# Editing a nanobody against a SnoaL-like domain

The target is a SnoaL-like domain-containing protein from Actinomycetes: MSNKDVVAGFFAAGEADDVAAAIAHFAEDGVWIAAEGPEPGTTYRKPAMSELLTKLITVRKEYEAKGVKIAYGDLVEAGDKVYLEIVISLDGKVLDRSVDVFTVVDGRIAVKDVYRKA

The starting binder is a nanobody, numbered sequentially along its chain: QVQLVESGGGLVQPGGSLRLSCAASGFTLRDYSTGWFRQDPGKEREFVAALRHRGHPQAYADSVKGRFTISRDNAKNTLYLQMNNPKPEDTAVYYCARLDFGMPPYFYEGYDYWGQGTQVTVSS

Here is the predicted structure of the unmutated complex.
């Protein structure tokens, strides 16, 4: 199972609204680093990740109900990193662009680091 | 405790000006994207303006572009909305808010921390 497959599994579980399965892709000491917050960003560990992902799924559904589109780019693997570009748009207008950088160690996500275009 | 407290609302005449303030405590404004929304009774909160955590870009609703300016004073940890040339349709309760994790700034669902609001009334 490649590092890219681990990250793809995380997103597939999230798209299925299976928060427990999605978060299980993280190492026990893994972190999810937000684009917001003091350097390097607000950092979430497993219990807080589950709450965060639950909220993100809810908000995503509300956005999609308004016609917002979320476009995921191809996963790009480079060493222990996996990169994903995300573009959020409405009516053809880009609202947000971001890059997720995953660090994968021993088949688990050690870091999910979120960068948002200013 | 994260808190946002709006002030500076009141009655203003069309063509005048008013500046709203939002005092933030429990977090540093520079580290977060923040914004202003407004609401009429019985309606959904409407996006007015947002400022990304690095101060750029500023975003505005089309209805206020060229008239309203969002800014902040990092030393005072205070967000501002300068309302120039207000119109009667700008009458609303104005809220400041902090954008939570990873969301575009244009929709109220992406904001988790809100002030209590300040009323702005533009005389007709």
């Amino acid at each position: 199972m490649s590092n890219k497959d681990v990250v793809a599994g995380f997103f597939a579980a999230g798209e299925a609204d299976d928060v427990a399965a999605a978060i299980a892709h993280f190492a026990e000491d893994g972190v999810w680093i937000a684009a917001e917050g003091p350097e390097p960003g607000t950092t979430y560990r497993k219990p807080a990740m589950s709450e965060l992902l639950t909220k993100l799924i809810t908000v995503r559904k509300e956005y999609e109900a308004k016609g917002v589109k979320i476009a995921y780019g191809d996963l790009v693997e480079a060493g222990d990193k996996v990169y994903l570009e995300i573009v959020i748009s409405l009516d053809g207008k880009v609202l947000d662009r971001s890059v997720d950088v995953f660090t994968v160690v021993d088949g688990r996500i050690a870091v999910k680091d979120v960068y948002r275009k200013a | 405790q994260v808190q946002l407290v709006e002030s500076g609302g009141g009655l203003v005449q069309p063509g005048g000006s008013l500046r709203l303030s939002c005092a933030a405590s429990g977090f540093t404004l520079r580290d977060y994207s923040t914004g202003w929304f407004r609401q009429d009774p019985g309606k959904e909160r409407e996006f007015v303006a947002a400022l990304r955590h690095r101060g750029h870009p500023q975003a505005y609703a089309d209805s206020v572009k060229g008239r309203f300016t969002i800014s902040r004073d990092n030393a005072k940890n205070t967000l501002y909305l300068q309302m120039n040339n207000p119109k009667p349709e700008d009458t609303a309760v104005y809220y400041c808010a902090r954008l939570d994790f990873g969301m575009p700034p244009y929709f109220y669902e992406g904001y988790d921390y809100w002030g209590q609001g300040t009323q702005v009334t533009v005389s007709s």

The binder's CDR1 meets the target loop E36–P38, and CDR2 lies near target D96, R116 and A118. CDR3 covers a helical face from target L52 to K66 and the neighbouring strand residues I88 and L95. Every structure and effect on binding described here is computed, not measured. Each round edits the template, meaning the best design so far.

## 1. Y32W+S33T

In CDR1, Y32 rests on target E36, G37 and P38, while S33 hydrogen-bonds to E36. Introduced into the starting design, Y32W+S33T produces a predicted gain in binding and becomes the template.

Binder W32 covers target E36 and G37, T33 preserves the hydrogen bonds, and binder H53 gains one to the target's A35 backbone. Slightly bulkier residues may seat the loop better, though neither edit can be credited alone.

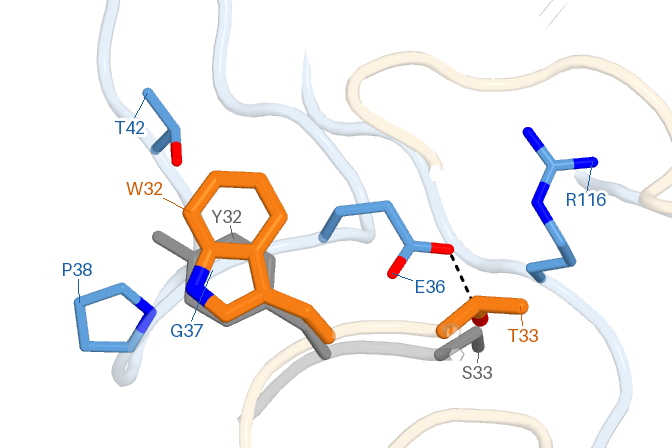
Y32W+S33T beside target E36, G37 and P38, with old side chains gray, new ones orange and target residues blue. In every panel, a dashed line is a polar contact in that particular model; some don't hold up in repeat predictions, and the text doesn't count them.

## 2. P104E+Y108W

In CDR3, P104 nestles among target Y63, I88, L95 and D96, and Y108 grazes target K66. Following P104E+Y108W, the modelled complex is much less stable.

Binder E104 forms a salt bridge with target R116 but leaves L95 and approaches the like-charged D96. Binder W108 makes no lasting contact. A carboxylate probably suits this largely nonpolar patch poorly.

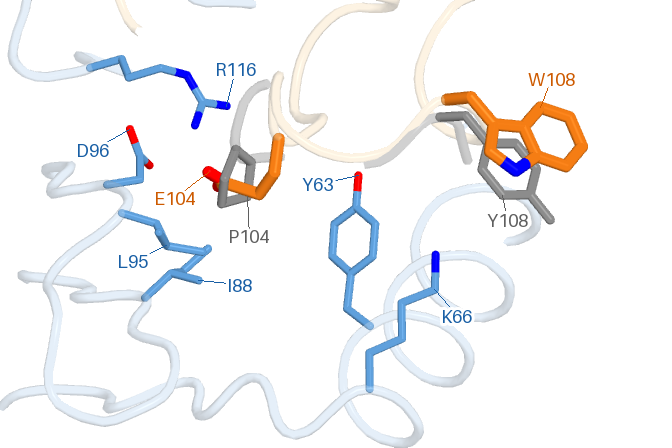
P104E+Y108W with target Y63, K66, I88, L95, D96 and R116.

## 3. T33M+R54S

T33 hydrogen-bonds to target E36, and R54 in CDR2 pairs with target E39. If T33M+R54S is applied, predicted binding drops sharply.

Binder M33 lies against target R116, and S54 only brushes target A118. Both original interactions disappear, as does the salt bridge from binder R52 to target D96. Losing the hydroxyl at position 33 plausibly loosens this polar network.

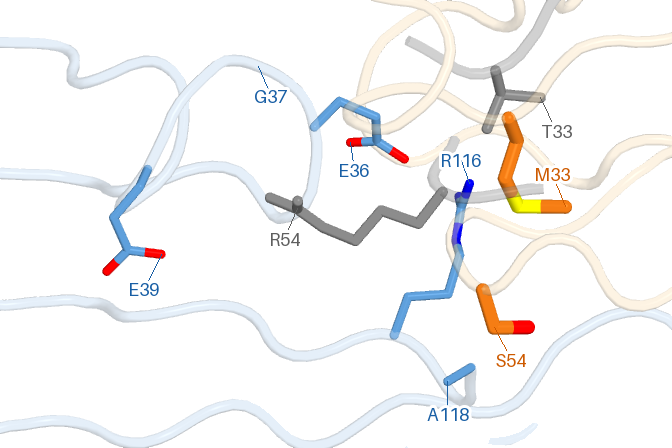
T33M+R54S with target E36, G37, E39, R116 and A118.

## 4. L99S+F101I

In CDR3, L99 scarcely reaches target E36, while F101 leans on target L52, K55 and L56. With L99S+F101I, the binder is predicted to outperform the template, and both edits are carried forward.

Binder S99 remains marginal, and I101 exchanges target L52 for V59. A compact, branched side chain may fit this helix better than a ring, although the serine could also contribute.

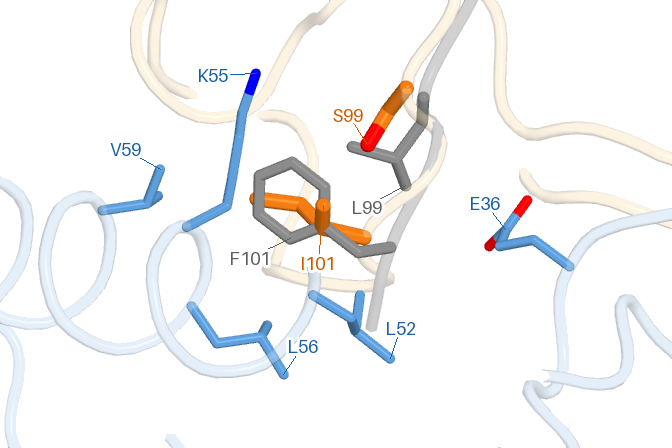
L99S+F101I with target E36, L52, K55, L56 and V59.

## 5. G102L+D112G

In CDR3, the G102 backbone hydrogen-bonds to target R116, and D112 forms a salt bridge with target K55. Once G102L+D112G is made, the binder is expected to grip more loosely than the template.

Binder L102 keeps the hydrogen bond and adds contacts with target A34, A35, V114 and R116, but G112 loses hold of the target. The missing charge pair, or crowding at 102, may outweigh the added packing.

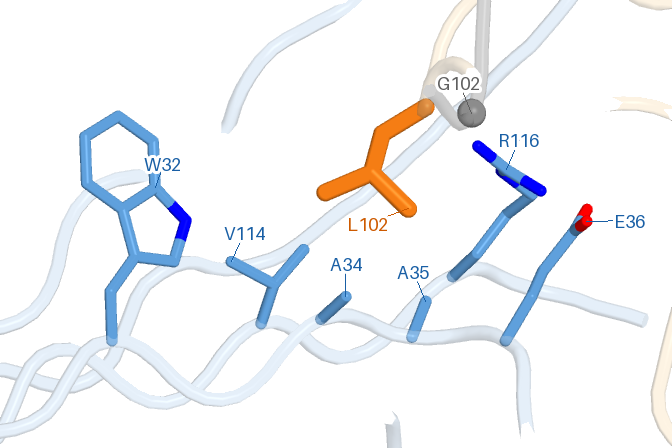
G102L with target A34, A35, E36, V114 and R116.

## 6. M103G+P104V

M103 touches target V59 and Y63, and P104 sits among target Y63, I88, L95 and D96. In the template, M103G+P104V produces no net change in predicted binding and is not retained.

Binder V104 keeps the three hydrophobic partners, while G103 makes only faint contact. Binder R52 gains a hydrogen bond to the target's L95 backbone, and the backbone bond to target R116 passes from binder G102 to I101. The methionine appears dispensable, and valine a workable substitute for proline.

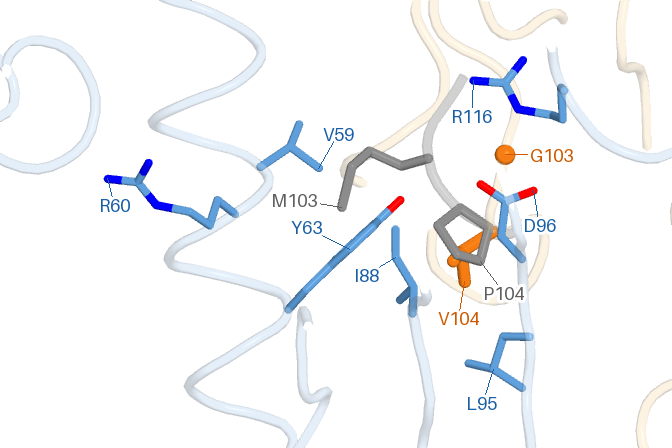
M103G+P104V with target V59, Y63, I88, L95, D96 and R116.

## 7. Y106G+D112R

Y106 in CDR3 lies on target L95, and D112 pairs with target K55. Following Y106G+D112R, the complex is predicted to be less stable.

Binder G106 has no steady partner, and R112 sets a positive charge beside the target lysine. Both replacements of D112 accompany losses, which suggests that an acid belongs here, although removing the tyrosine may also matter.

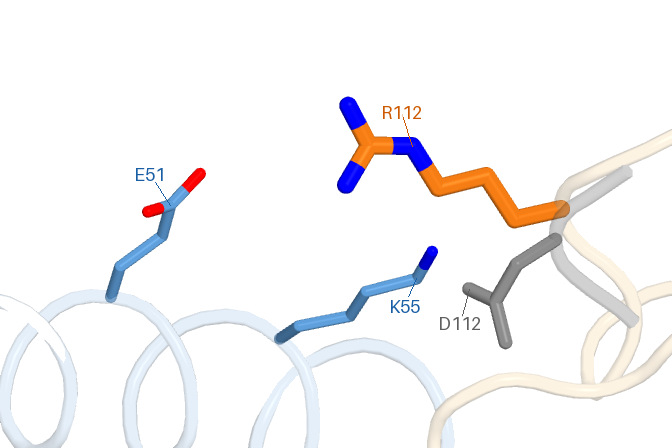
D112R with target E51 and K55.

## 8. R54I+F107P

R54 binds target E39 and the G37 backbone, while F107 in CDR3 spans target Y63, K66 and V68. If R54I+F107P is applied, computed binding goes down steeply.

Binder I54 makes no stable contact, and P107 retains only target Y63. Proline probably cannot cover the surface that the aromatic ring does, and it may also distort the loop.

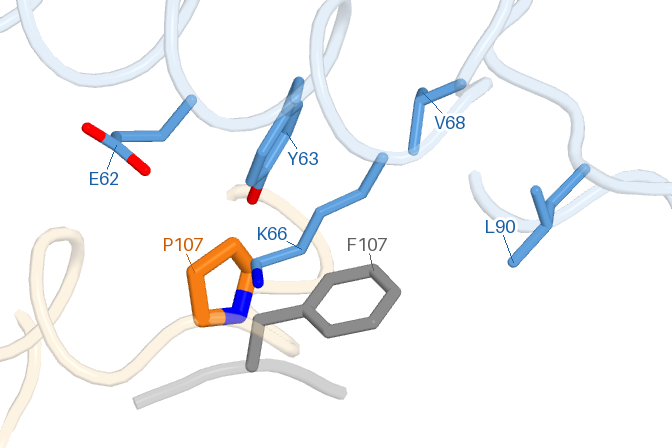
F107P with target E62, Y63, K66, V68 and L90.

## 9. W32F+T33Y

W32 covers target E36, G37 and P38, and T33 hydrogen-bonds to E36. Carrying W32F+T33Y, the binder underperforms the template in the prediction.

Binder F32 reaches only target G37, while Y33 presses on target E36 and R116 without the former hydrogen bonds. Like methionine, tyrosine seems too long to replace a small hydroxyl residue at position 33.

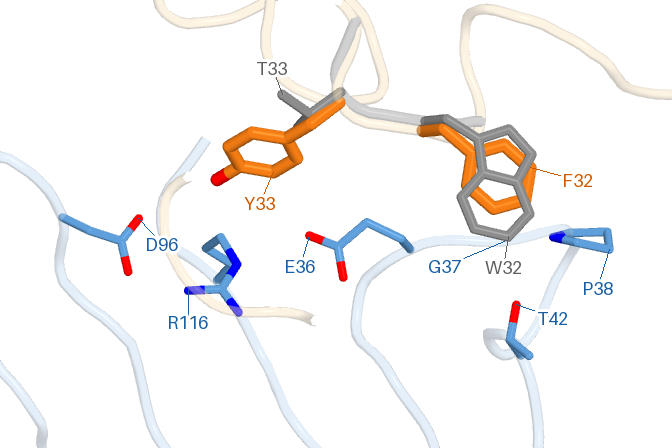
W32F+T33Y with target E36, G37, P38, D96 and R116.

## 10. Y106F+F107Q

Y106 touches target L95, and F107 rests against target Y63, K66 and V68. Once Y106F+F107Q is made, the modelled grip is looser than the template's.

Binder F106 keeps target L95 and adds L90. Binder Q107 stays on target Y63 and hydrogen-bonds to K66, but gives up V68. Reduced hydrophobic coverage at 107 is the likelier cause.

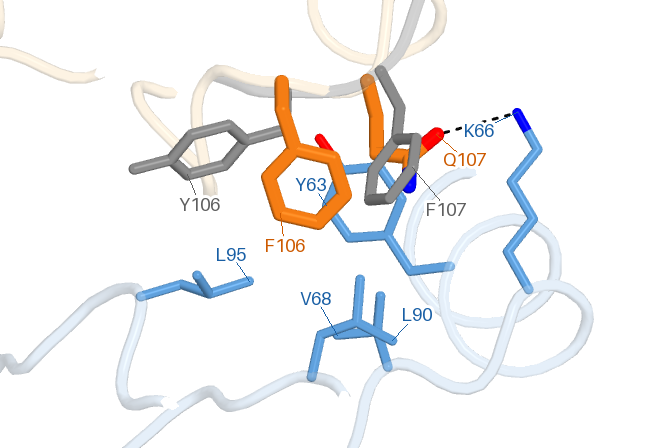
Y106F+F107Q with target Y63, K66, V68, L90 and L95.

## 11. R54W+M103G

R54 engages target G37 and E39, and M103 lies against target V59 and Y63. Introduced together, R54W+M103G produces a gain in predicted binding and gives the new template.

Binder W54 has no persistent contact, and G103 merely skims target D96 and R116. Elsewhere, binder R52 bonds to the target's L95 backbone, the binder's I101 backbone bonds to target R116, and binder F107 reaches L95. The two hydrogen bonds also appear in round 6, so glycine may let CDR3 resettle. The salt bridge to target E39 seems expendable, but the contacts do not explain what tryptophan adds.

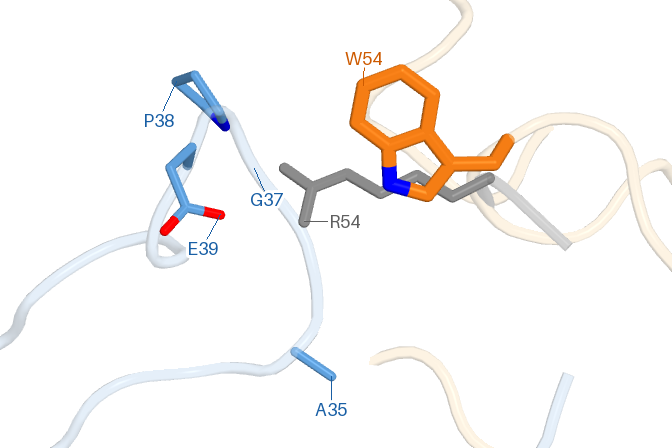
R54W with target A35, G37, P38 and E39.

## 12. I101L+G103D

I101 contacts target L56, V59 and R116, while G103 sits loosely by target D96 and R116. Following I101L+G103D, the computed complex is less stable.

Binder L101 trades target V59 for L52 and K55, resembling the original phenylalanine. Binder D103 pairs with target R116 but also abuts D96. As in round 2, repulsion from that aspartate may cancel the new salt bridge.

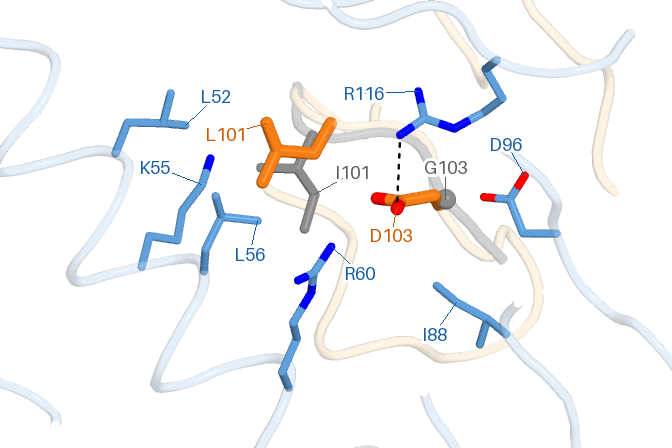
I101L+G103D with target L52, K55, L56, D96 and R116.

## 13. H53G+G103F

H53 in CDR2 lightly brushes target A35–G37, and G103 is barely in touch with target D96 and R116. If H53G+G103F is applied, binding is expected to go down.

Binder G53 loses contact, and F103 packs against target I88, D96 and R116. Binder R52 loses its bond to the target's L95 backbone, and binder P104 leaves D96. The ring may displace useful neighbouring interactions.

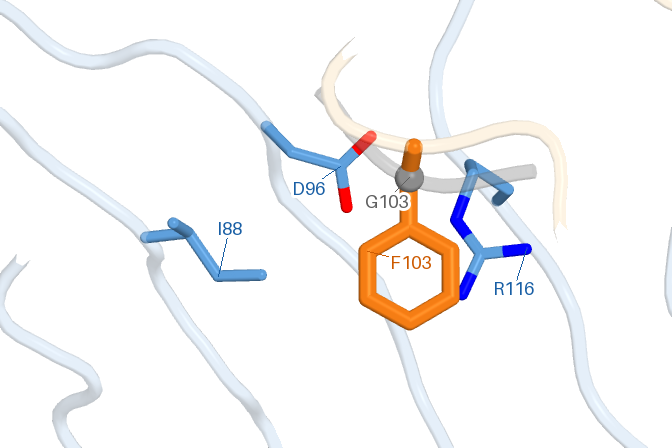
G103F with target I88, D96 and R116.

## 14. D31N+F107E

D31 in CDR1 lies on target G37 and P38, bonded backbone to backbone with G37. F107 covers target Y63, K66, V68 and L95. With D31N+F107E, the binder is predicted to fall far short of the template.

Binder N31 preserves the aspartate's contacts. Binder E107 gains a salt bridge with target K66 but abandons V68 and L95. As with glutamine, a polar bond appears a poor exchange for aromatic packing.

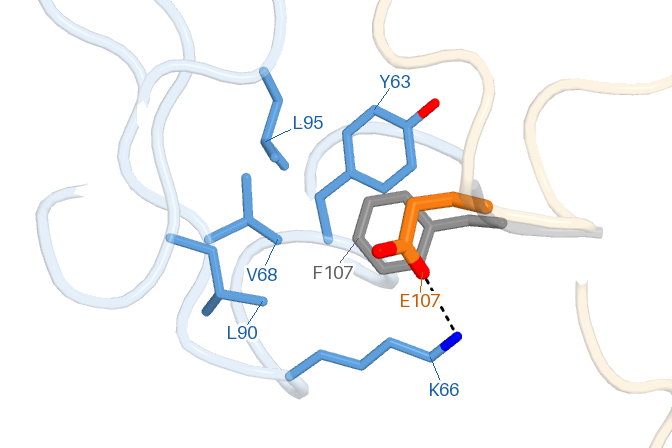
F107E with target Y63, K66, V68, L90 and L95.

## 15. D31E+H53G

D31 holds target G37 and P38, and H53 lies at the edge of the same loop. Once D31E+H53G is made, the predicted grip is about as tight as before, and the template stands.

Binder E31 keeps the same contacts, G53 grazes target E36, and binder W54 now reaches target G37 and P38. That H53G is tolerated here points toward G103F as the liability in round 13.

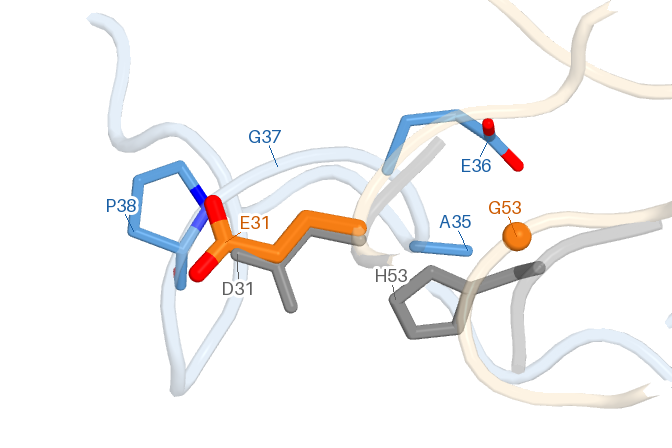
D31E+H53G with target A35, E36, G37 and P38.

## 16. D31S+G102F

D31 sits on target G37 and P38, while G102 makes slight contact with target E36 and R116. Introduced into the template, D31S+G102F produces a large loss in predicted binding.

Binder S31 retains those contacts. Binder F102 wedges against target I88, D96, S98, V114 and R116, and binder R52 loses its bond to the target's L95 backbone. As with leucine, bulk at 102 may disturb the loop's fit despite adding contacts.

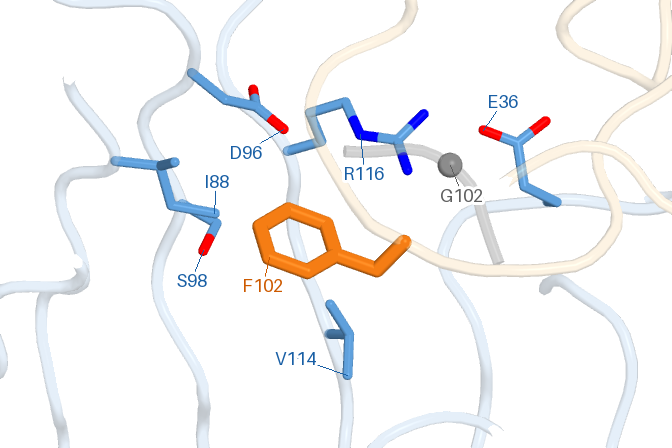
G102F with target E36, I88, D96, S98, V114 and R116.

## What the predictions favor

The best design comes from round 11 and carries Y32W+S33T+R54W+L99S+F101I+M103G. It is predicted to bind far better than the start, with a confidently modelled interface.

Its sequence is: QVQLVESGGGLVQPGGSLRLSCAASGFTLRDWTTGWFRQDPGKEREFVAALRHWGHPQAYADSVKGRFTISRDNAKNTLYLQMNNPKPEDTAVYYCARSDIGGPPYFYEGYDYWGQGTQVTVSS

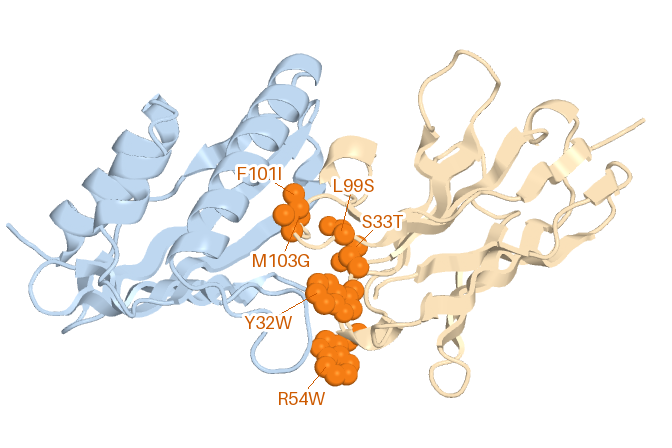
The final complex, with the target pale blue, the binder pale orange and side chains that differ from the start as orange spheres.

Because edits come in pairs, individual preferences remain inferences. On the target's E36–P38 loop, the predictions favor a broad aromatic at binder position 32 and a small hydroxyl residue at 33. Position 31 keeps its backbone bond with every side chain tried.

The target's hydrophobic surface appears to want a branched aliphatic residue at binder 101 against L56 and V59, a compact nonpolar one at 104 against Y63, I88 and L95, and phenylalanine at 107 across Y63, K66, V68 and L95. Binder Y106 adds cover on target L95. Salt bridges flank this core, joining binder R52, E109 and D112 to target D96, K66 and K55, respectively, although R52 and E109 are never varied.

Glycine is favored at binder 102 and 103, where added contacts do not bring better predicted binding. The changes to avoid are bulk at 33, 102 or 103, acids beside target D96, loss of the acid facing target K55, and any trade of the ring at 107 for a polar bond.